# Fitting a minibinder to a Brevibacillus phosphatase/isomerase

The surface this binder covers is a short helical stretch bearing two prolines, a phenylalanine and an aspartate, flanked by loops that offer backbone hydrogen bonds and a few more side chains. It belongs to a putative bifunctional phosphatase/peptidyl-prolyl cis-trans isomerase from Brevibacillus.

Target sequence: MPYKVIFFDMDGTLLNEQKQIPEDTRKALRQLRDSGIHTVIATGRSPFHVRKLAEDLEIETLVCFNGAYVEHKGEVVYSTPIDVHSIEKLYQLVMARNHALVYLSDDSFYATHEGNEMVNRAVSSILFDPPGMDAEVFRNKPIYQCWLHCAEGEEGVYEQDDTLQNVRFFRWHDVSLDVMPKDGSKAKGIEALLQHLTVDRSEAIAFGDGKNDIEMIQFVGMGVAMGNAHPDVFPHANYVTKHVDEGGISHALKELNILL

Starting minibinder, 86 residues: MTIEEILEIILEAANEVLSEDGLEPLSPEDKEALLDVTKRYENGEIKPFSELLTEYIDALESMDDLTEKQISRIMYRFHMKYREKN

Predicted starting complex, target first:
């Protein structure tokens, strides 16, 4: 069997639109583990947001924060947090304004302000409890992502700052933007994991459905697009499988002679 | 596979998705856009096959009535039909 590691994106790949894992996918994951193949979650999400799902699926290897954090059996294998100077600058700009910052580390998230209204609105919209306050946590914990809380149209002071060129901003709420490393990618985290496992990229499969999966799909020896993938994914995949709700994962694995 | 078969497959995939959604088939203008892409692939202006797929996607995105999900379903169906004939 030429493949030793299989990477799975979450939304649209492991999870359907109802945020449920299809039963045939669960069965396929069990069969892969029984075969000795490493199964890996590769996600933009934090490790603390995916831990429960990973435990439910008995997946011990996580590529999180779009490749900036890689964990294998509880050990950190790769870590590229946001540089402290960028976070210091964000902190200073936020404190000079009626804005707020949330820091996302490996273990939890932390806010600059107690009970900030914008923070509460943004985290409620994604069904999270508000973070605890630790305004300077970045001085003693690695931070992989931030949420910047400002109203629409107020982001210019951050986007135009010459000292914030190592991060990129992406608005996801009328009062919040993602702040991420500019050059992070799932492919970089995957490469680091494969080096740690002494596995060649030609011995890896990746399943994805989104545009942020394209680099991962191109990087591995067998890139698989889900049938529900964004149209831009299809030209980059080696194989196109069925929809996530039509047995897409199990179908591809059988067609590739990995499962019977 | 002939170029006529490739064109037939993309038109068929598109019209099947439209029919499933209760919509009219591709207009003559939309068919012409897909024909133009297919002819450019035939004469070597578009290479390799992955670029043909990109150009089909671009053409479909320029059409007023197609959603991103419909384009995804069209390209998925194109892949399945293409695989069956190869």
């Amino acid at each position: 069997m030429p493949y030793k590691v299989i990477f799975f994106d979450m939304d649209g790949t492991l999870l359907n639109e109802q945020k449920q894992i299809p039963e045939d996918t669960r069965k396929a994951l069990r069969q892969l583990r029984d075969s000795g193949i490493h199964t890996v979650i590769a996600t933009g999400r934090s490790p603390f947001h995916v831990r429960k799902l990973a435990e439910d699926l008995e997946i011990e290897t996580l590529v999180c924060f779009n490749g900036a954090y890689v964990e294998h059996k509880g050990e950190v294998v790769y870590s590229t947090p946001i540089d402290v100077h960028s976070i210091e600058k964000l902190y200073q700009l936020v404190m000079a304004r009626n804005h707020a910052l949330v820091y996302l580390s490996d273990d939890s998230f932390y806010a600059t302000h107690e009970g900030n209204e914008m923070v509460n609105r943004a985290v409620s919209s994604i069904l999270f409890d508000p973070p605890g306050m630790d305004a300077e946590v970045f001085r003693n914990k690695p931070i992989y992502q931030c949420w910047l809380h400002c109203a629409e149209g107020e982001e210019g002071v951050y986007e135009q700052d010459d000292t914030l060129q190592n991060v990129r901003f992406f608005r996801w709420h009328d009062v919040s933007l993602d702040v991420m490393p500019k050059d992070g990618s799932k492919a970089k985290g995957i490469e680091a994991l494969l080096q740690h496992l002494t596995v060649d990229r030609s011995e890896a499969i990746a399943f994805g459905d989104g545009k942020n999966d394209i680099e991962m799909i191109q990087f591995v020896g067998m890139g698989v697009a889900m049938g529900n993938a964004h149209p831009d994914v299809f030209p980059h995949a080696n194989y196109v499988t069925k929809h996530v709700d039509e047995g897409g994962i199990s179908h591809a694995l059988k067609e590739l002679n990995i499962l019977l | 596979m002939t170029i006529e078969e490739i064109l037939e497959i993309i038109l068929e995939a598109a019209n099947e998705v439209l029919s499933e959604d209760g919509l009219e088939p591709l207009s003559p203008e939309d068919k012409e856009a897909l024909l133009d892409v297919t002819k450019r692939y035939e004469n070597g202006e578009i290479k390799p096959f992955s670029e043909l797929l990109t150009e089909y996607i671009d053409a479909l995105e320029s059409m007023d009535d197609l959603t991103e999900k419909q384009i995804s379903r069209i390209m998925y169906r194109f892949h399945m039909k293409y695989r069956e004939k190869n």

Binder helix 3 lays S50, L53 and I57 against target P235, with I57 also reaching target P231. Binder helix 4 runs from target H230 and P231 across F234 to Y239 and V240, and its K69 forms a salt bridge with target E17.

All structures and binding effects here are computed, and none has been tested at the bench. Each round mutates the current lead, meaning the best design so far, and is compared with it.

## Helix 4 and the adjoining part of helix 3

Round 1 combines E68->K and H79->Q, and interaction with the target is predicted to be strongly disfavored. In the lead, binder E68 hydrogen-bonds to target H230 and rests against H230 and P231, while binder H79 covers target F234 and V240. The variant cannot be placed reliably, so its contacts are unknown. Either the charge reversal or the loss of a ring over a nonpolar patch could be responsible. Neither mutation is kept.

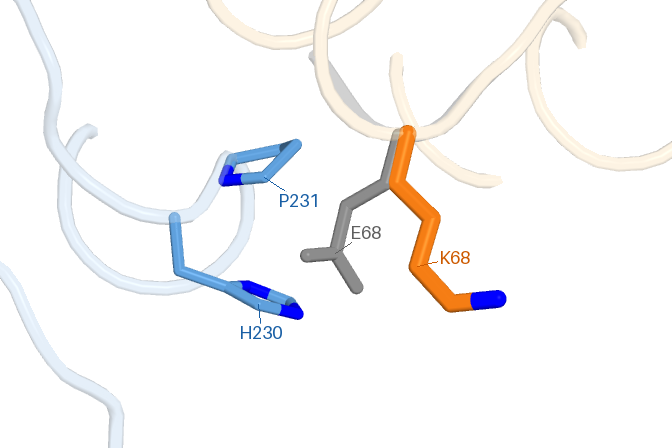
Binder E68->K, overlaid on the earlier design's pose, with the old side chain in gray, the new one in orange and target H230 and P231 in blue. The close-ups each come from a single predicted structure, whose polar contacts are dashed; the text counts only contacts that most of the models share.

Round 2 tries Y76->L, and modeled binding moves sharply downward from the current lead. Binder Y76 spans target G227, V240 and K242, whereas leucine reaches only G227. Binder M80 also loses its contact with target V240. Leucine is hydrophobic but probably too short to bridge these loops as a broad aromatic ring does, so Y76 stays.

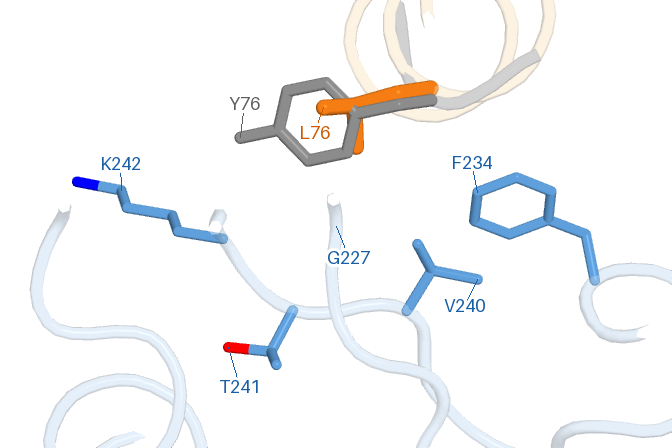
Binder Y76->L among target G227, F234, V240, T241 and K242.

Round 3 introduces E61->M and E68->S, which produce a large predicted loss in binding. Binder E61 sits near the like-charged target D232, and methionine replaces that pairing with packing against target P231. At binder position 68, serine gives up the hydrogen bond and only grazes target H230 and P231. The serine looks the likelier cause, though the pair cannot be separated. The lead is unchanged.

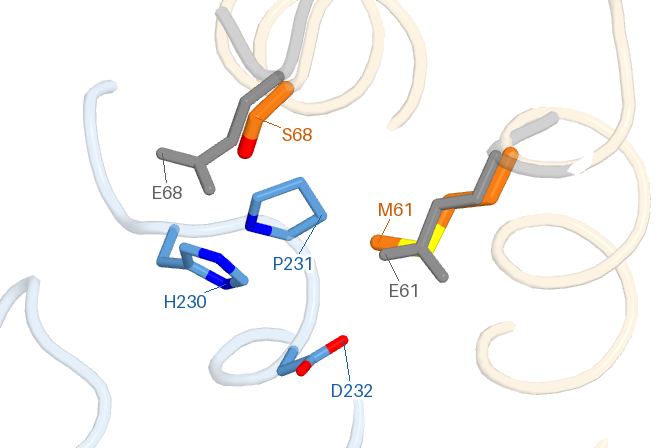
Binder E61->M and E68->S beside target H230, P231 and D232.

Round 4 tests R83->M, with essentially no effect on affinity expected. Binder R83 lies against target Y239 and hydrogen-bonds to both Y239 and the backbone of V240. Methionine makes no lasting target contact, and binder H79 comes away from target F234. The contacts do not explain why these losses cost so little. With nothing gained, R83 remains.

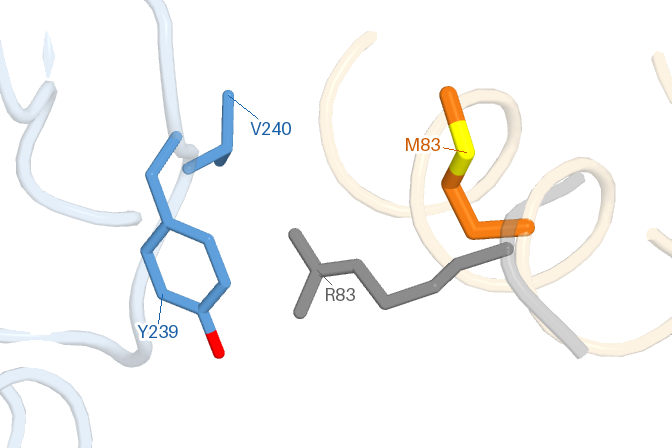
Binder R83->M with target Y239 and V240.

Round 5 pairs Y76->L with R83->H, and the predicted grip on the target loosens greatly. Binder Y76 had covered target G227, V240 and K242, and binder R83 had held target Y239 and V240. No dependable bound arrangement emerges for their replacements. Y76->L alone is very costly in round 2, so it may account for this result without any help from the histidine. Both are dropped.

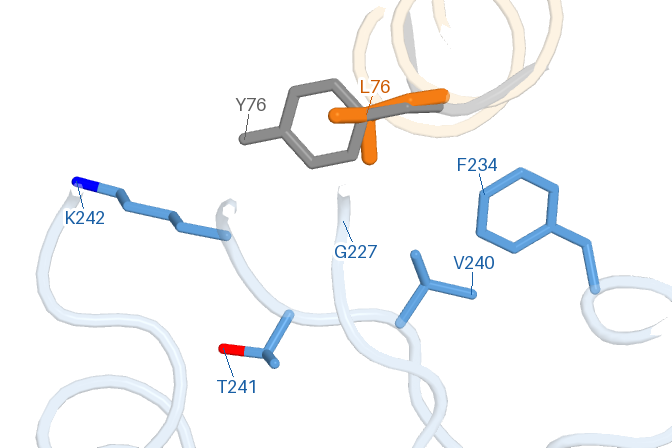
Binder Y76->L, one mutation of this pair, near target G227, F234, V240, T241 and K242.

Round 6 makes I57->L and E68->D, under which the modeled interaction is heavily disfavored. Binder I57 touches target P231 and P235, while leucine touches P231 and D232. Binder D68, one carbon shorter than glutamate, still meets target P231 but loses H230 and its hydrogen bond. Elsewhere, binder Y76 gains target F234, binder S50 leaves target P235, and binder R83 loses its hydrogen bond to target Y239.

Both mutations look conservative, so shape and reach probably matter here, and neither is kept. All three replacements of E68 so far accompany large predicted losses, which points to the H230 hydrogen bond, but each comes with a second mutation.

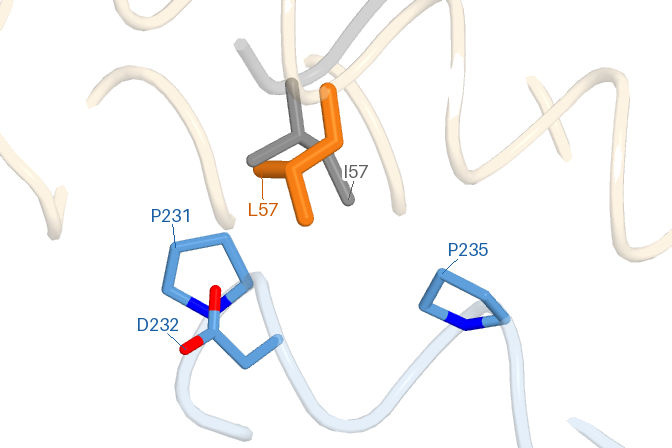
Binder I57->L next to target P231, D232 and P235.

Round 7 tries R83->Q, and per the model, binding moves downward. Like arginine, binder Q83 leans on target Y239 and hydrogen-bonds to the V240 backbone, but it lacks the hydrogen bond to Y239. It is tempting to blame that bond, yet methionine loses it too, along with the other contacts, at no evident cost. The result stays unexplained, and the lead keeps R83.

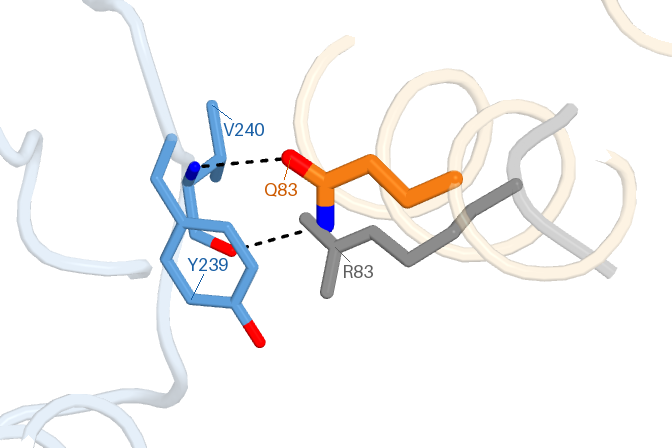
Binder R83->Q with target Y239 and V240.

## Helix 3 against target P235

Round 8 introduces L53->I, which produces a loss in computed binding. Binder L53 rests on target P235, and isoleucine keeps that contact while adding target F234. Touching more residues does not guarantee a better fit. One possible reason is that isoleucine branches close to the backbone and suits a helix less well than leucine. L53 stays.

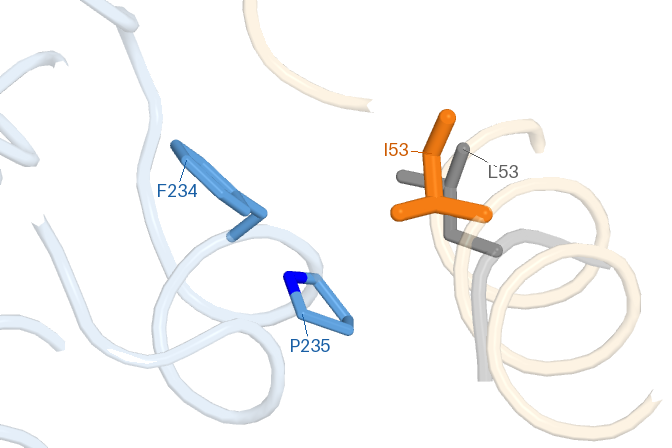
Binder L53->I against target F234 and P235.

Round 9 tests S50->F, and the expected effect on affinity is detrimental. Binder position 50 touches target P235 with either side chain, so the contacts offer no clear explanation. The much larger ring finds no additional partner and may simply be surplus bulk at this end of the interface. Serine is retained.

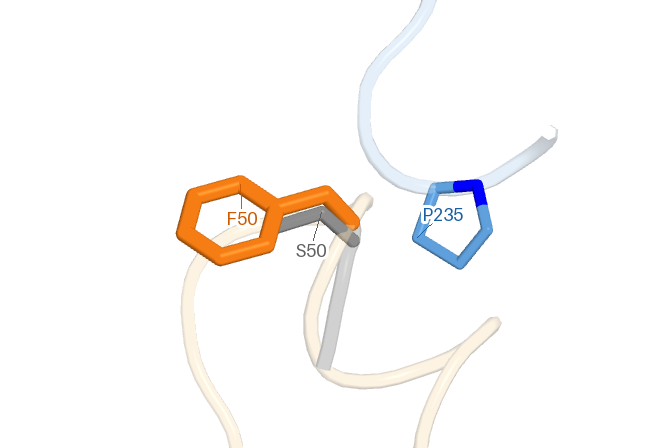
Binder S50->F beside target P235.

Round 10 makes L53->H, and the modeled grip becomes far looser. Where binder L53 sat against target P235, there is now no trustworthy placement to inspect. A proline ring presents a nonpolar face and has no backbone NH to donate, so it plausibly offers little to a polar histidine. The mutation is discarded.

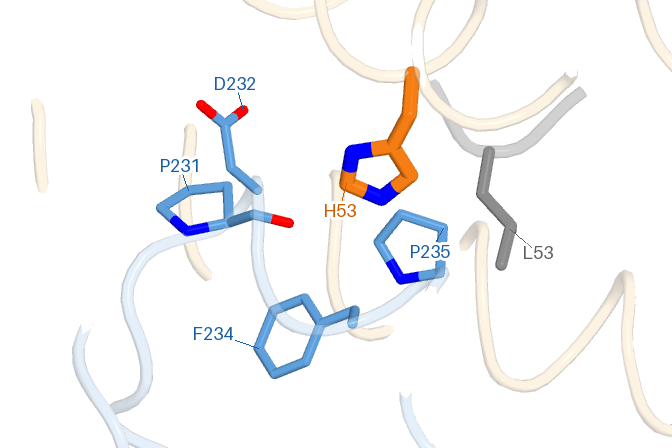
Binder L53->H near target P231, D232, F234 and P235.

Round 11 combines L53->D and M80->A, and interaction is predicted to be strongly disfavored. Binder D53 still touches target P235, as leucine did, but on helix 4, alanine loses the hold that M80 had on target V240. Binder Y76 trades target V240 for T241, binder H79 leaves target F234, and binder R83 loses its hydrogen bond to target Y239. A charge against proline and a gap over valine could both contribute. The starting design remains the lead.

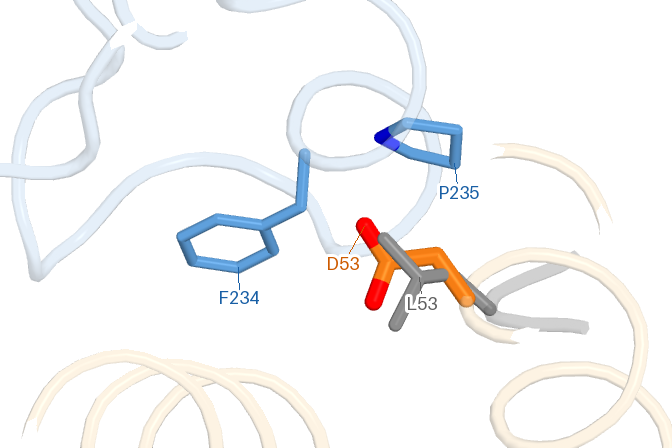
Binder L53->D with target F234 and P235.

## Around target F234 and D232

Round 12 tries D58->E with H79->L, and modeled binding moves upward. Binder position 58, on helix 3, has no persistent target contact before or after. On helix 4, binder H79 touches target F234 and V240, while leucine touches only F234. A fully nonpolar side chain may suit the phenylalanine better, and glutamate generally favors a helix more than aspartate does. Neither mutation is tested alone, so the credit belongs to the pair, and both enter the new lead.

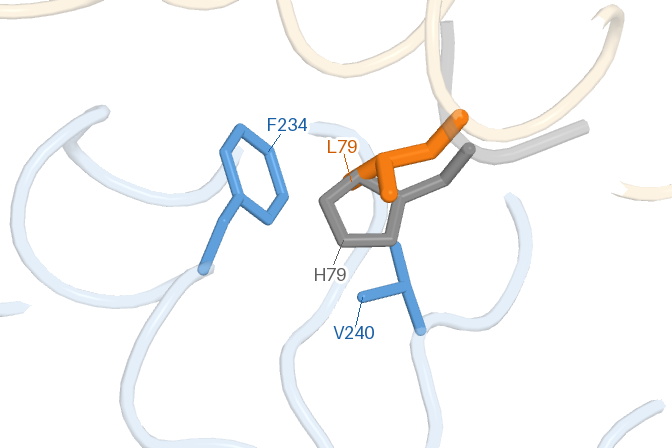
Binder H79->L beside target F234 and V240.

Round 13 introduces E61->R into that lead and produces a predicted gain in binding. Binder E61 holds a negative charge near target D232, and arginine turns this likely repulsion into a salt bridge. Binder E58 now lies near D232 instead, and binder E68 stops packing against target H230 and P231, though its hydrogen bond to H230 survives. The charge pairing apparently outweighs these shifts, and R61 is carried forward.

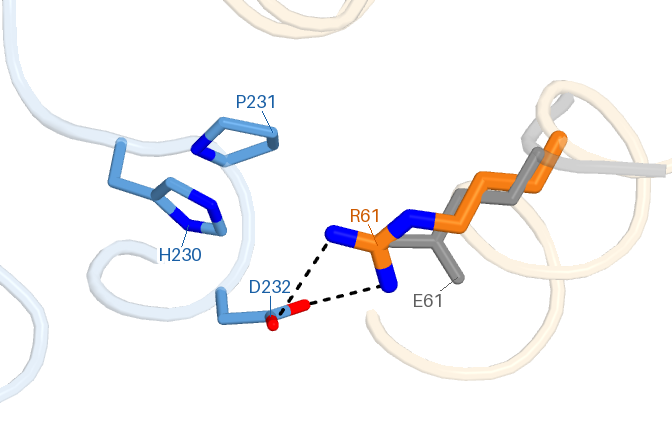
Binder E61->R with target H230, P231 and D232.

## The middle of helix 4

Round 14 tests S72->P, and the expected effect on affinity is severely detrimental. Binder S72 hydrogen-bonds to the backbone of target A229 and nestles against target P231. The proline variant yields no credible docked structure. Proline removes the hydroxyl and tends to kink a helix, so it probably disturbs both the local bond and the neighboring side chains. S72 stays.

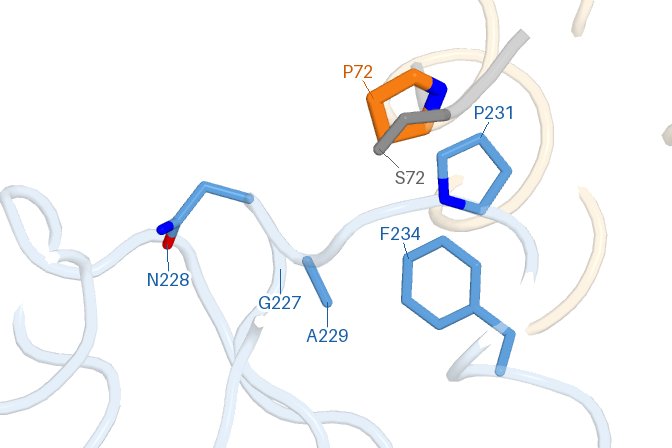
Binder S72->P among target G227, N228, A229, P231 and F234.

Round 15 pairs Y76->W with L79->M, and the predicted grip neither tightens nor loosens appreciably. In the current lead, binder Y76 covers target G227, F234, V240 and K242. Tryptophan keeps the first two and adds a hydrogen bond to the backbone of target T241. Binder M79 retains leucine's contact with target F234 and also reaches V240. Gains and losses may cancel, and the lead stands.

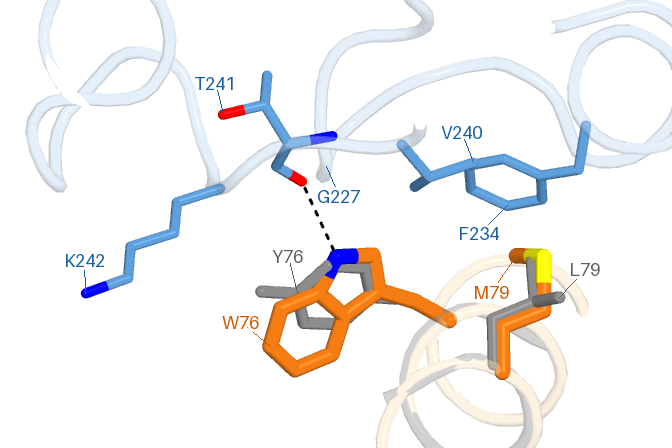
Binder Y76->W and L79->M with target G227, F234, V240, T241 and K242.

## The whole interface

The best design carries D58->E, E61->R and H79->L. It is predicted to bind far better than the start, and its interface is modeled with confidence.

Final sequence: MTIEEILEIILEAANEVLSEDGLEPLSPEDKEALLDVTKRYENGEIKPFSELLTEYIEALRSMDDLTEKQISRIMYRFLMKYREKN

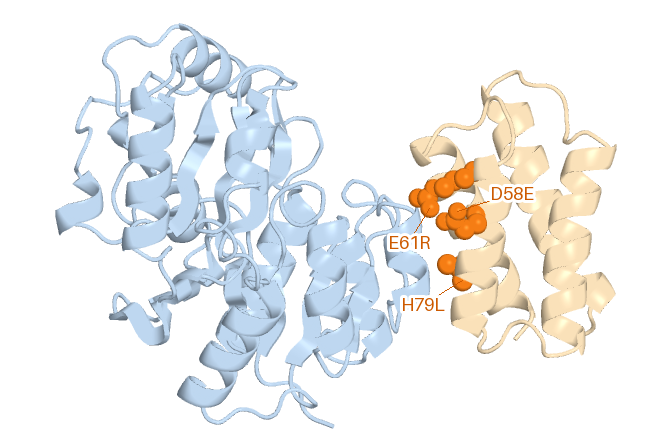
The final complex, with the target in pale blue, the binder in pale orange and the side chains that differ from the start as orange spheres.

The predictions favor nonpolar cover for target P231, F234, P235 and V240, supplied by binder L53, I57, I71, M75, L79 and M80. They also favor a large aromatic at binder position 76 to span the loops. Tyrosine serves, and tryptophan is comparable when paired with M79.

Around that core, they favor a positive side chain at binder position 61 facing target D232. The best design also keeps binder E68 bonded to target H230, binder S72 bonded to the target A229 backbone, and binder K69 paired with target E17, although K69, like I71 and M75, is never varied. Binder position 83 is less clear, since methionine matches arginine while glutamine falls short.

On the binder, the predictions argue against shrinking Y76 to leucine, putting isoleucine or a polar residue at 53, a bulky ring at 50, an acid at 61 or proline at 72. More tentatively, they also argue against shortening E68 or reversing its charge.